Reading the interface of a minibinder for a DUF3861 protein

The target is a DUF3861 domain-containing protein from Acidobacteriaceae: MPLFRITVEPLPAASSALPEDASALVFDVDNHDDIIAIARRMNGRFDLDEPTSQAFAIGLKLFGEVILKNRQREPFSLIRPAMADFMKAVKGQHTSDSSAQ

The starting binder has 89 residues: GLDAYEIAEEIFAEFLSRFGVNSVSELEQREDELERFFMNEYKRRAGDDDDDDDDDDDDDIRFIFYYYLFNVYLLYDDDDIRRFRNRLQ

Predicted structure:
């Protein structure tokens, strides 16, 4: 399985500075798929801008892998029916012509 | 043993080979056939204790199917489909 390093780095906002003790959250994950390739392939879908598309794709893959690996125990088992319906709906957007008349 | 994702991959490759699927477009057109095939094959391959035929098992297998298929439609082009089809020959 490919491995990835996830880094969440806080950034200053225009109206606020970072705290002195701000630091990045860094952790390593495995995934059955190349989640970077998936994020790039999802860019621009659902009329989302690039940062939102990438956040959606990475969030979906990270969350989905956790559900897959923990399918049989609560609370992760509770989301499976809804997750299946959601994944089907997201896939449908992939296969639809955006210019359909 | 194979995990759920690896079982899904094997069933997918068998569908492509058995039914002669050569493109992503053809796969999309036959998605309902693929879903039915997947549900039956997954139960057969993974169901050592499948005396229990309840809706929770179907929901589990549907999750695995759509989770795997989502990745296929994003990552695979027609050359990938043909490569998977031929890996069982």
């Amino acid at each position: 399985m490919p491995l990835f390093r996830i880094t969440v780095e806080p950034l200053p906002a225009a109206s606020s500075a970072l705290p002195e003790d701000a630091s990045a959250l860094v952790f390593d994950v495995d995934n059955h798929d190349d989640i970077i390739a998936i994020a790039r392939r999802m860019n621009g879908r659902f009329d989302l801008d690039e940062p939102t598309s990438q956040a959606f794709a990475i969030g979906l893959k990270l969350f989905g892998e956790v559900i897959l690996k923990n399918r049989q125990r609560e609370p992760f088992s509770l989301i499976r029916p809804a997750m299946a319906d959601f994944m089907k709906a997201v896939k449908g957007q992939h296969t639809s012509d955006s210019s359909a008349q | 043993g194979l995990d759920a994702y690896e079982i899904a991959e094997e069933i997918f490759a068998e569908f492509l080979s058995r039914f002669g699927v050569n493109s992503v477009s053809e796969l999309e057109q036959r998605e309902d056939e693929l879903e039915r095939f997947f549900m039956n094959e997954y139960k057969r391959r993974a169901g050592d204790d499948d005396d229990d035929d309840d809706d929770d098992d179907d929901d589990d297998i549907r999750f695995i199917f759509y989770y795997y298929l989502f990745n296929v439609y994003l990552l695979y082009d027609d050359d990938d489909i043909r490569r998977f089809r031929n890996r069982l020959q």

The site is mostly helical. On the target, Ile38, Met42, Leu60, Met87 and Val90 form a hydrophobic patch, with Leu68 and Met83 extending the nonpolar surface. Around them lie charged target residues, including Asp33, Arg45, Lys61, Arg71, Arg80 and Lys91. The binder meets this surface mainly through its third helix. All structures and binding outcomes here come from prediction, and none is measured. Each mutant is built on and compared with the incumbent, the best design so far.

The first mutant changes Phe63 to Leu and Leu74 to Glu, and is a better predicted binder. Both edits are in helix 3. Leu63 gives up the ring's contacts with target Ile67 and Leu68, but keeps Arg71, Arg80 and Met83 and adds Ala84. Glu74 leaves target Ile38 and Met42 for a salt bridge with Arg45 and a hydrogen bond to the Gly92 backbone, suggesting that an acid suits this edge. Both carry forward, with the credit undivided.

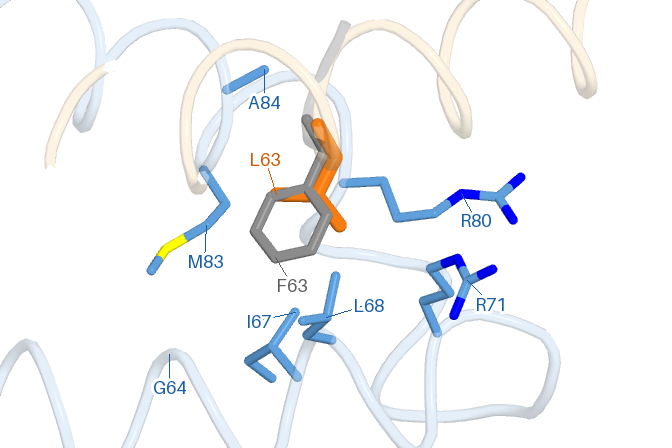
Phe63 to Leu near target Arg71, Arg80 and Met83, with the old side chain gray, the new one orange and target residues blue. The close-ups each come from a single predicted structure, whose polar contacts are dashed; a bond that most other predictions lack is treated as absent in the text.

With Tyr67 to Arg and Leu69 to Met, computed binding goes down sharply. Tyr67 lay against target Gly64, Leu68 and Met87 and hydrogen-bonded to Lys61 and Glu65. Arginine forms salt bridges with target Asp33 and Glu65, but covers less nonpolar surface and brings its charge close to Lys61, which may outweigh them. Met69 also loses leucine's contact with target Lys91.

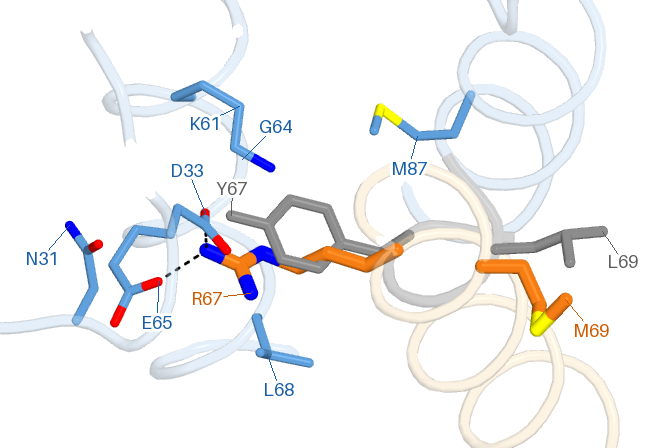
Tyr67 to Arg and Leu69 to Met, with target Asp33, Lys61, Glu65 and Leu68.

The mutant with Leu69 to Ala and Glu74 to Val is predicted to bind more weakly. Alanine hardly reaches target Lys91. Valine touches target Ile38 but cannot pair with Arg45, so either lost packing or lost charge pairing could be responsible.

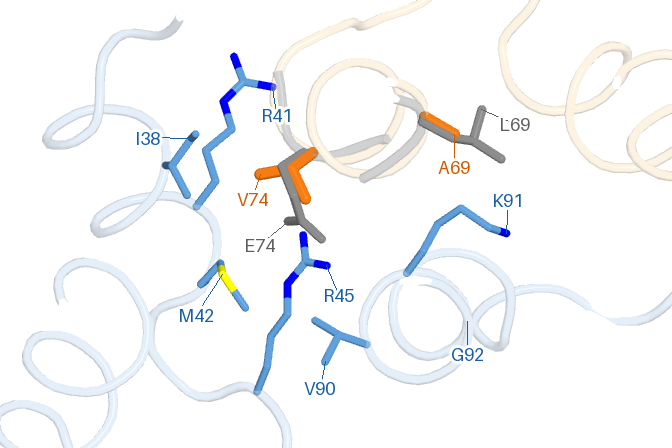
Glu74 to Val and Leu69 to Ala, with target Ile38, Arg45 and Lys91.

Ala4 to Trp with Glu28 to Gln leaves predicted binding about the same. From helix 1, tryptophan spreads over target His32, Leu68 and Arg71, where alanine only grazed Arg71. Gln28, in helix 2, just brushes target Gly92. The extra contact brings no evident benefit, and the incumbent stays.

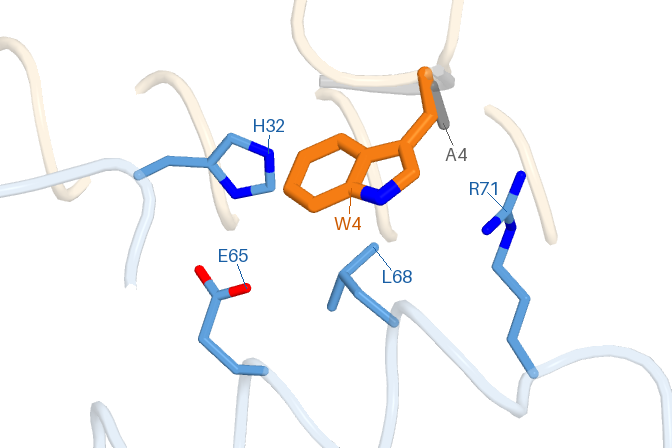
Ala4 to Trp beside target His32, Leu68 and Arg71.

Changing Tyr42 to Leu and Leu75 to Phe gives a poorer predicted binder. Position 42, in helix 2, loses a marginal contact with target Arg71. At the far end of the helix 3 interface, Phe75 keeps target Ala37 and Ile38 and swaps Asp33 for Asp34. These small shifts do not explain the decline.

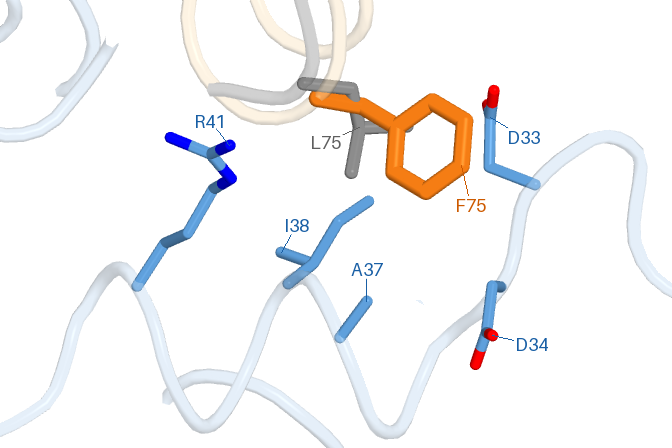
Leu75 to Phe near target Asp33, Asp34, Ala37 and Ile38.

Asp60 to Tyr with Val72 to Asn is predicted to bind far more weakly. Asp60, in helix 3, made salt bridges with target Arg71 and Arg80 and a hydrogen bond to Gln72. Tyrosine merely rests against those arginines and Leu68. Asn72 gains a hydrogen bond to target Asp33, where valine had no stable contact, but that apparently cannot compensate.

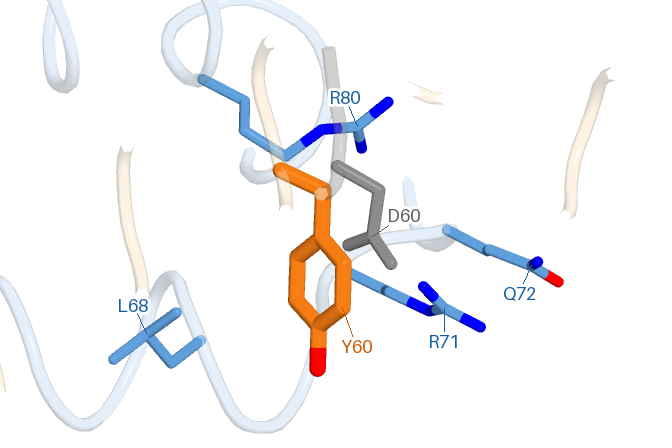
Asp60 to Tyr among target Arg71, Gln72 and Arg80.

Computed binding falls steeply for Leu63 to Ile with Phe70 to Tyr. The mutant has no reliable predicted pose, so its contacts cannot be read. In the incumbent, Phe70 sits in the target's hydrophobic patch, where a hydroxyl could be costly to bury. Isoleucine's branching near the backbone might also disturb helix 3.

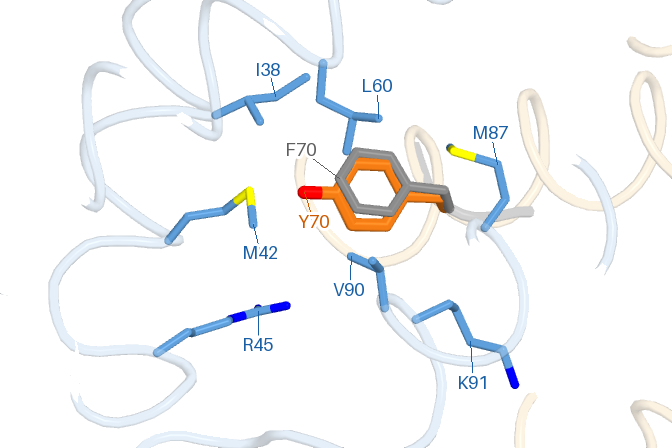
Phe70 to Tyr with target Ile38, Met42, Leu60, Met87 and Val90.

Asp60 to Tyr, now paired with Glu74 to Asn, makes a poorer predicted binder. Tyrosine again forfeits the salt bridges to target Arg71 and Arg80. Asn74 keeps a hydrogen bond to target Arg45 but loses the charge pairing and the link to Gly92. Removing acids from this basic rim is a plausible cause.

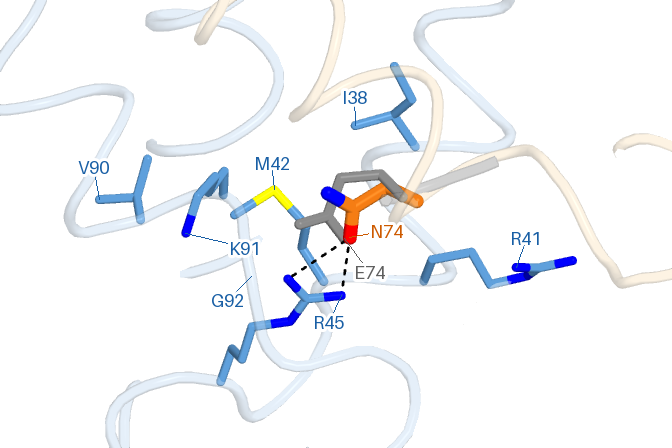
Glu74 to Asn near target Arg45 and Gly92.

For Glu28 to Ser with Ile64 to Met, computed binding goes down. Neither residue at 28 holds a lasting contact, while position 64 in helix 3 moves from target Arg71 to Leu68. Isoleucine may be useful against the arginine's aliphatic stem, though the contacts say little.

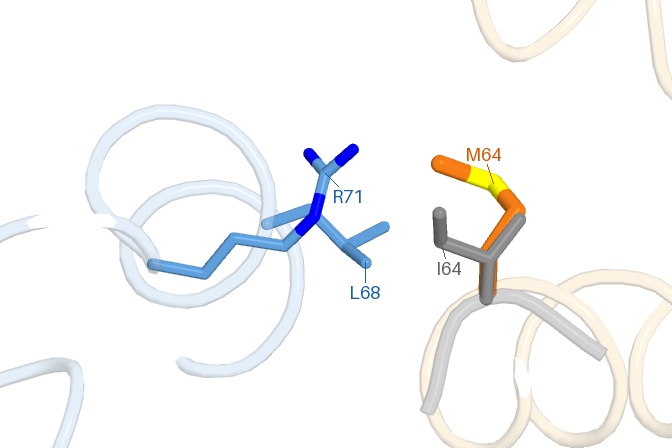
Ile64 to Met with target Leu68 and Arg71.

Glu28 to Asp with Tyr67 to Met is predicted to bind more tightly. Met67 keeps target Gly64 and Leu68 while dropping tyrosine's hydrogen bonds and its contact with Met87. Asp28 only skims target Lys91 and His94. A flexible nonpolar chain may fit over the small glycine more easily than a ring does, though neither edit is isolated. Both enter the incumbent.

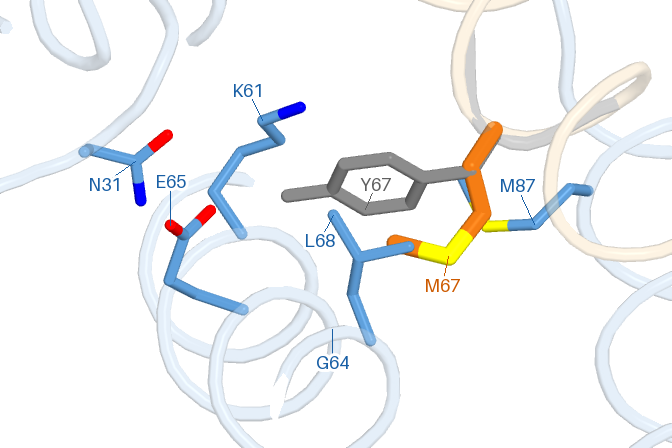
Tyr67 to Met near target Lys61, Gly64, Glu65 and Leu68.

Reverting Leu63 to Phe alongside Phe70 to Met yields a much poorer predicted binder. Phe63 regains target Ile67 and Leu68 but loses Arg71 and Ala84. Met70 stays in the hydrophobic patch yet misses target Ile38 and Lys91, perhaps filling the space less completely than the ring.

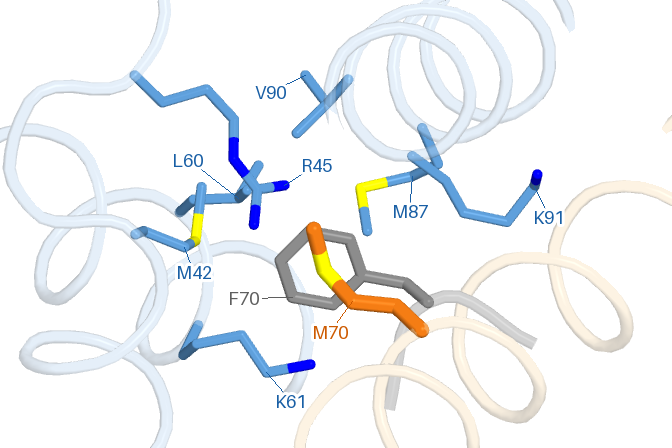
Phe70 to Met with target Met42, Leu60, Met87, Val90 and Lys91.

With Asn71 to Phe and Glu74 to Met, computed binding drops a long way. Asn71, in helix 3, hydrogen-bonded to target Asp33 and Lys61. Its replacement leans on Lys61 and Ile38, and binder Phe70 loses touch with that isoleucine, which suggests crowding. Met74 lies against target Arg41, Met42 and Arg45, with no salt bridge.

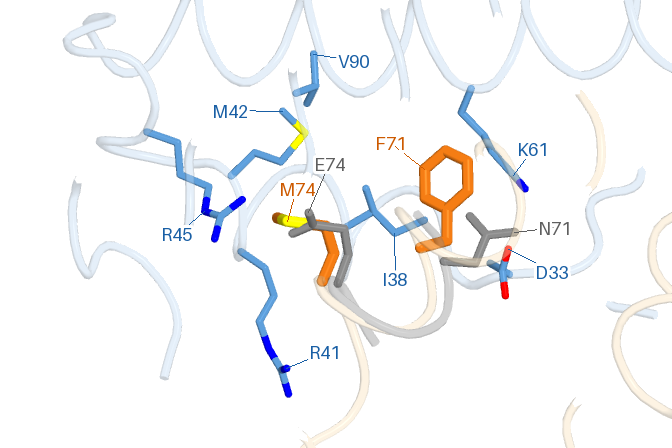
Glu74 to Met and Asn71 to Phe, with target Asp33, Ile38, Arg45 and Lys61.

The mutant carrying Val24 to Leu and Phe70 to Lys is predicted to bind more weakly. In helix 2, Leu24 loses valine's contact with target His94. Lysine keeps much of the hydrophobic patch, presumably through its methylenes, but loses target Ile38 and Lys61 and brings a charge into nonpolar surroundings.

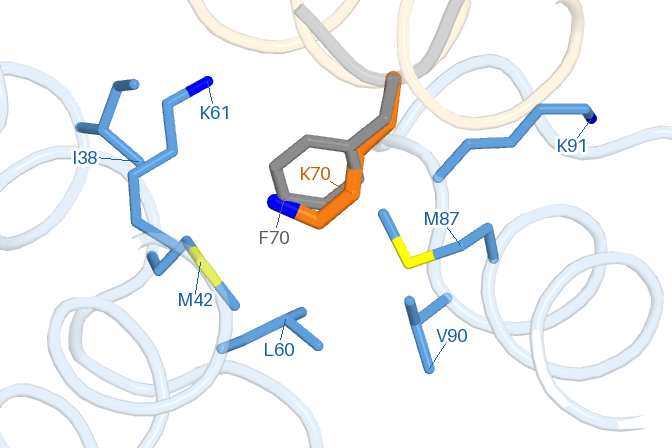
Phe70 to Lys among target Ile38, Met42, Leu60, Met87 and Val90.

Tyr5 to Gly with Tyr42 to Phe makes no real difference to computed binding. Glycine removes helix 1's packing against target His32 and Leu68, and Phe42 loses a faint contact with Arg71. Those contacts seem dispensable, but the incumbent is kept.

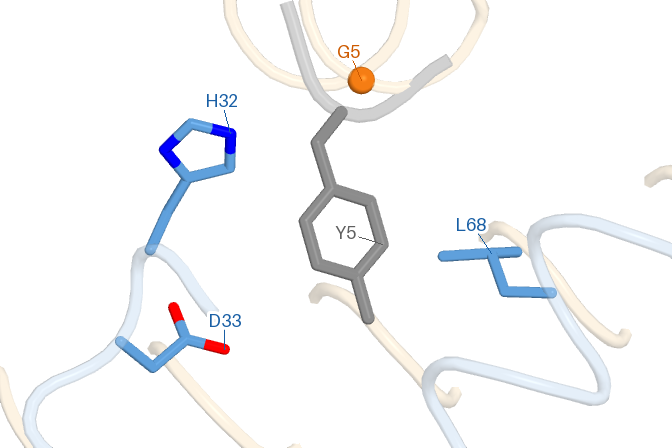
Tyr5 to Gly beside target His32, Asp33 and Leu68.

Tyr66 to Asp with Phe70 to Val is a far poorer predicted binder. No trustworthy pose emerges. Tyr66 had covered target Ala84, Lys88 and Lys91, one helical turn from Phe70, so shrinking both rings probably strips away much of the central packing.

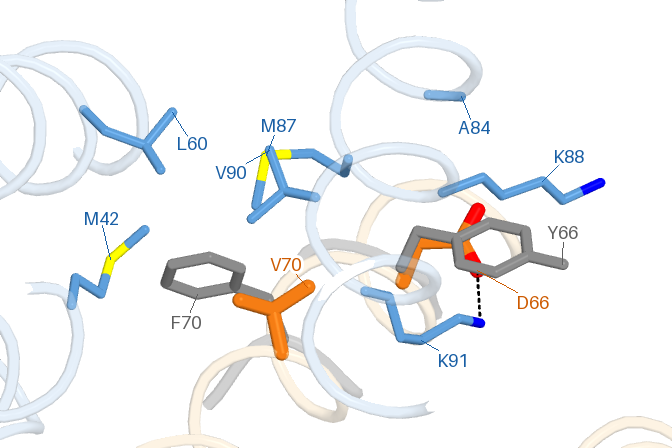
Phe70 to Val and Tyr66 to Asp, with target Met42, Ala84, Met87 and Lys88.

For Asn71 to Ala with Tyr73 to Phe, computed binding goes up. Ala71 still touches target Asp33 but gives up asparagine's hydrogen bonds. Phe73 keeps target Lys91 and trades Arg41 and Gly92 for His94, which it meets through both packing and a backbone hydrogen bond. Binder Ser25 and Asp28 now bond to the His94 backbone too. A better hold on this target loop may explain the gain, and both edits are retained.

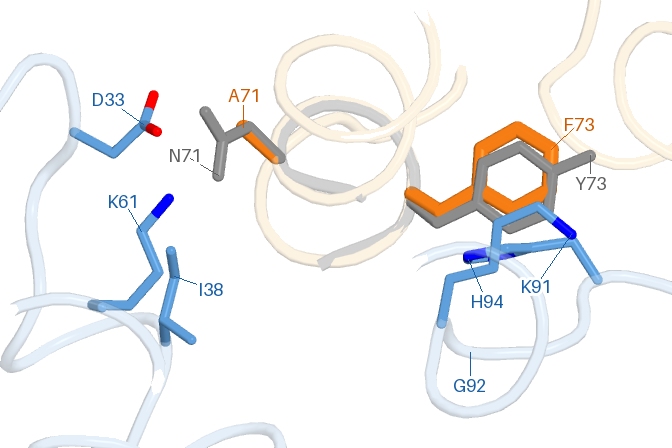
Tyr73 to Phe and Asn71 to Ala, with target Asp33, Lys61, Lys91 and His94.

Glu31 to Met with Leu69 to Glu is predicted to bind more weakly. Met31, in helix 2, replaces a salt bridge to target Lys91 with simple packing, and Glu69 loses leucine's contact with the same lysine. Binder Asp28 picks up the salt bridge, apparently without making good the loss.

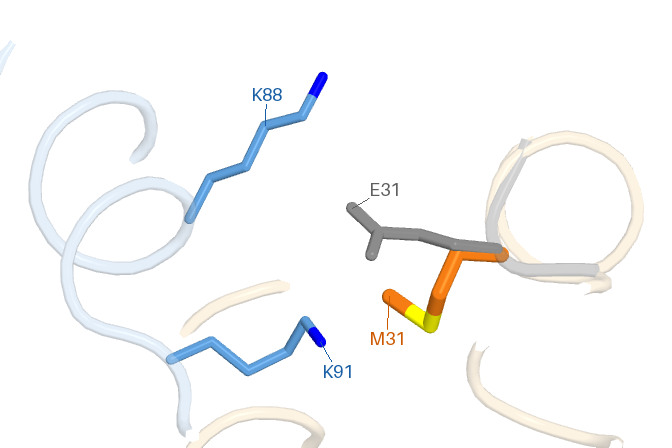
Glu31 to Met near target Lys88 and Lys91.

Asp59 to Trp with Glu74 to Gln gives a poorer predicted binder. Either residue at 59, in helix 3, rests on target Pro81. Glutamine touches target Ile38 and Arg41 and hydrogen-bonds to Arg45 and the Lys91 backbone, but has no charge to offer. The bonds from binder Ser25 and Asp28 to target His94 also vanish. Since glutamine nearly matches glutamate in shape, the result fits a preference for charge at 74 without proving it.

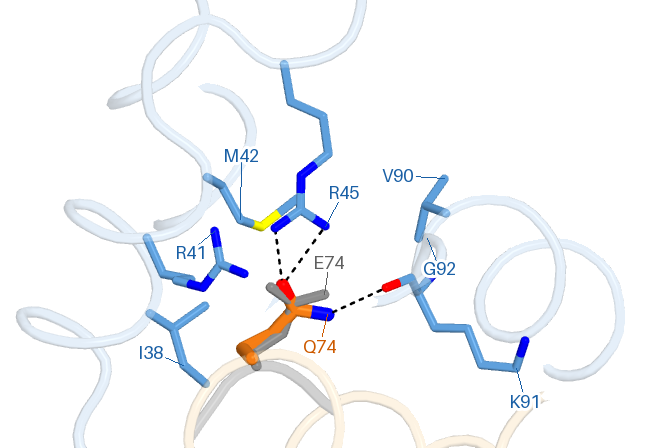
Glu74 to Gln with target Ile38, Arg41, Arg45 and Lys91.

The mutant with Ala4 to Pro and Leu34 to Phe is predicted to bind more tightly. Pro4 only grazes target Leu68 and Arg71, and position 34 in helix 2 makes no stable target contact before or after. Binder Arg62 gains target Ala84 and Ala71 loses Asp33, but the contacts do not account for the improvement. Both edits are kept.

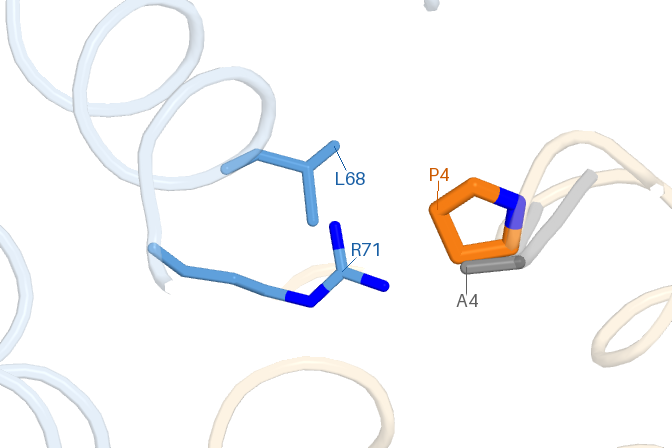
Ala4 to Pro beside target Leu68 and Arg71.

That mutant is the best design of the run, a far better predicted binder than the start, with a confidently modelled interface. It carries the new residues Pro4, Asp28, Phe34, Leu63, Met67, Ala71, Phe73 and Glu74.

Its sequence is: GLDPYEIAEEIFAEFLSRFGVNSVSELDQREDEFERFFMNEYKRRAGDDDDDDDDDDDDDIRLIFYMYLFAVFELYDDDDIRRFRNRLQ

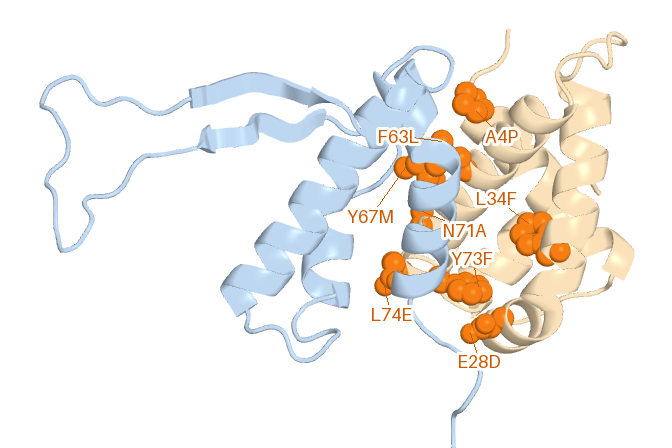
The final complex, with the target pale blue, the binder pale orange and side chains that differ from the start as orange spheres.

Because the edits came in pairs, each preference is an inference. The predictions favor a nonpolar face on the binder's third helix, centered on Phe70 in the patch formed by target Ile38, Met42, Leu60, Met87 and Val90. Around it they favor binder Leu63 against target Met83, Met67 over target Gly64 and Leu68, Tyr66 along target Lys88, a small residue at 71, and Phe73 against target His94.

At the rim they favor acids facing the target's basic residues: binder Asp60 for Arg71 and Arg80, Glu74 for Arg45, and Glu31 for Lys91, with Leu69 packed against that lysine. They disfavor removing those acids, replacing Phe70, and putting arginine at 67 or a large ring at 71. Extra bulk on the binder's first helix appears to add little.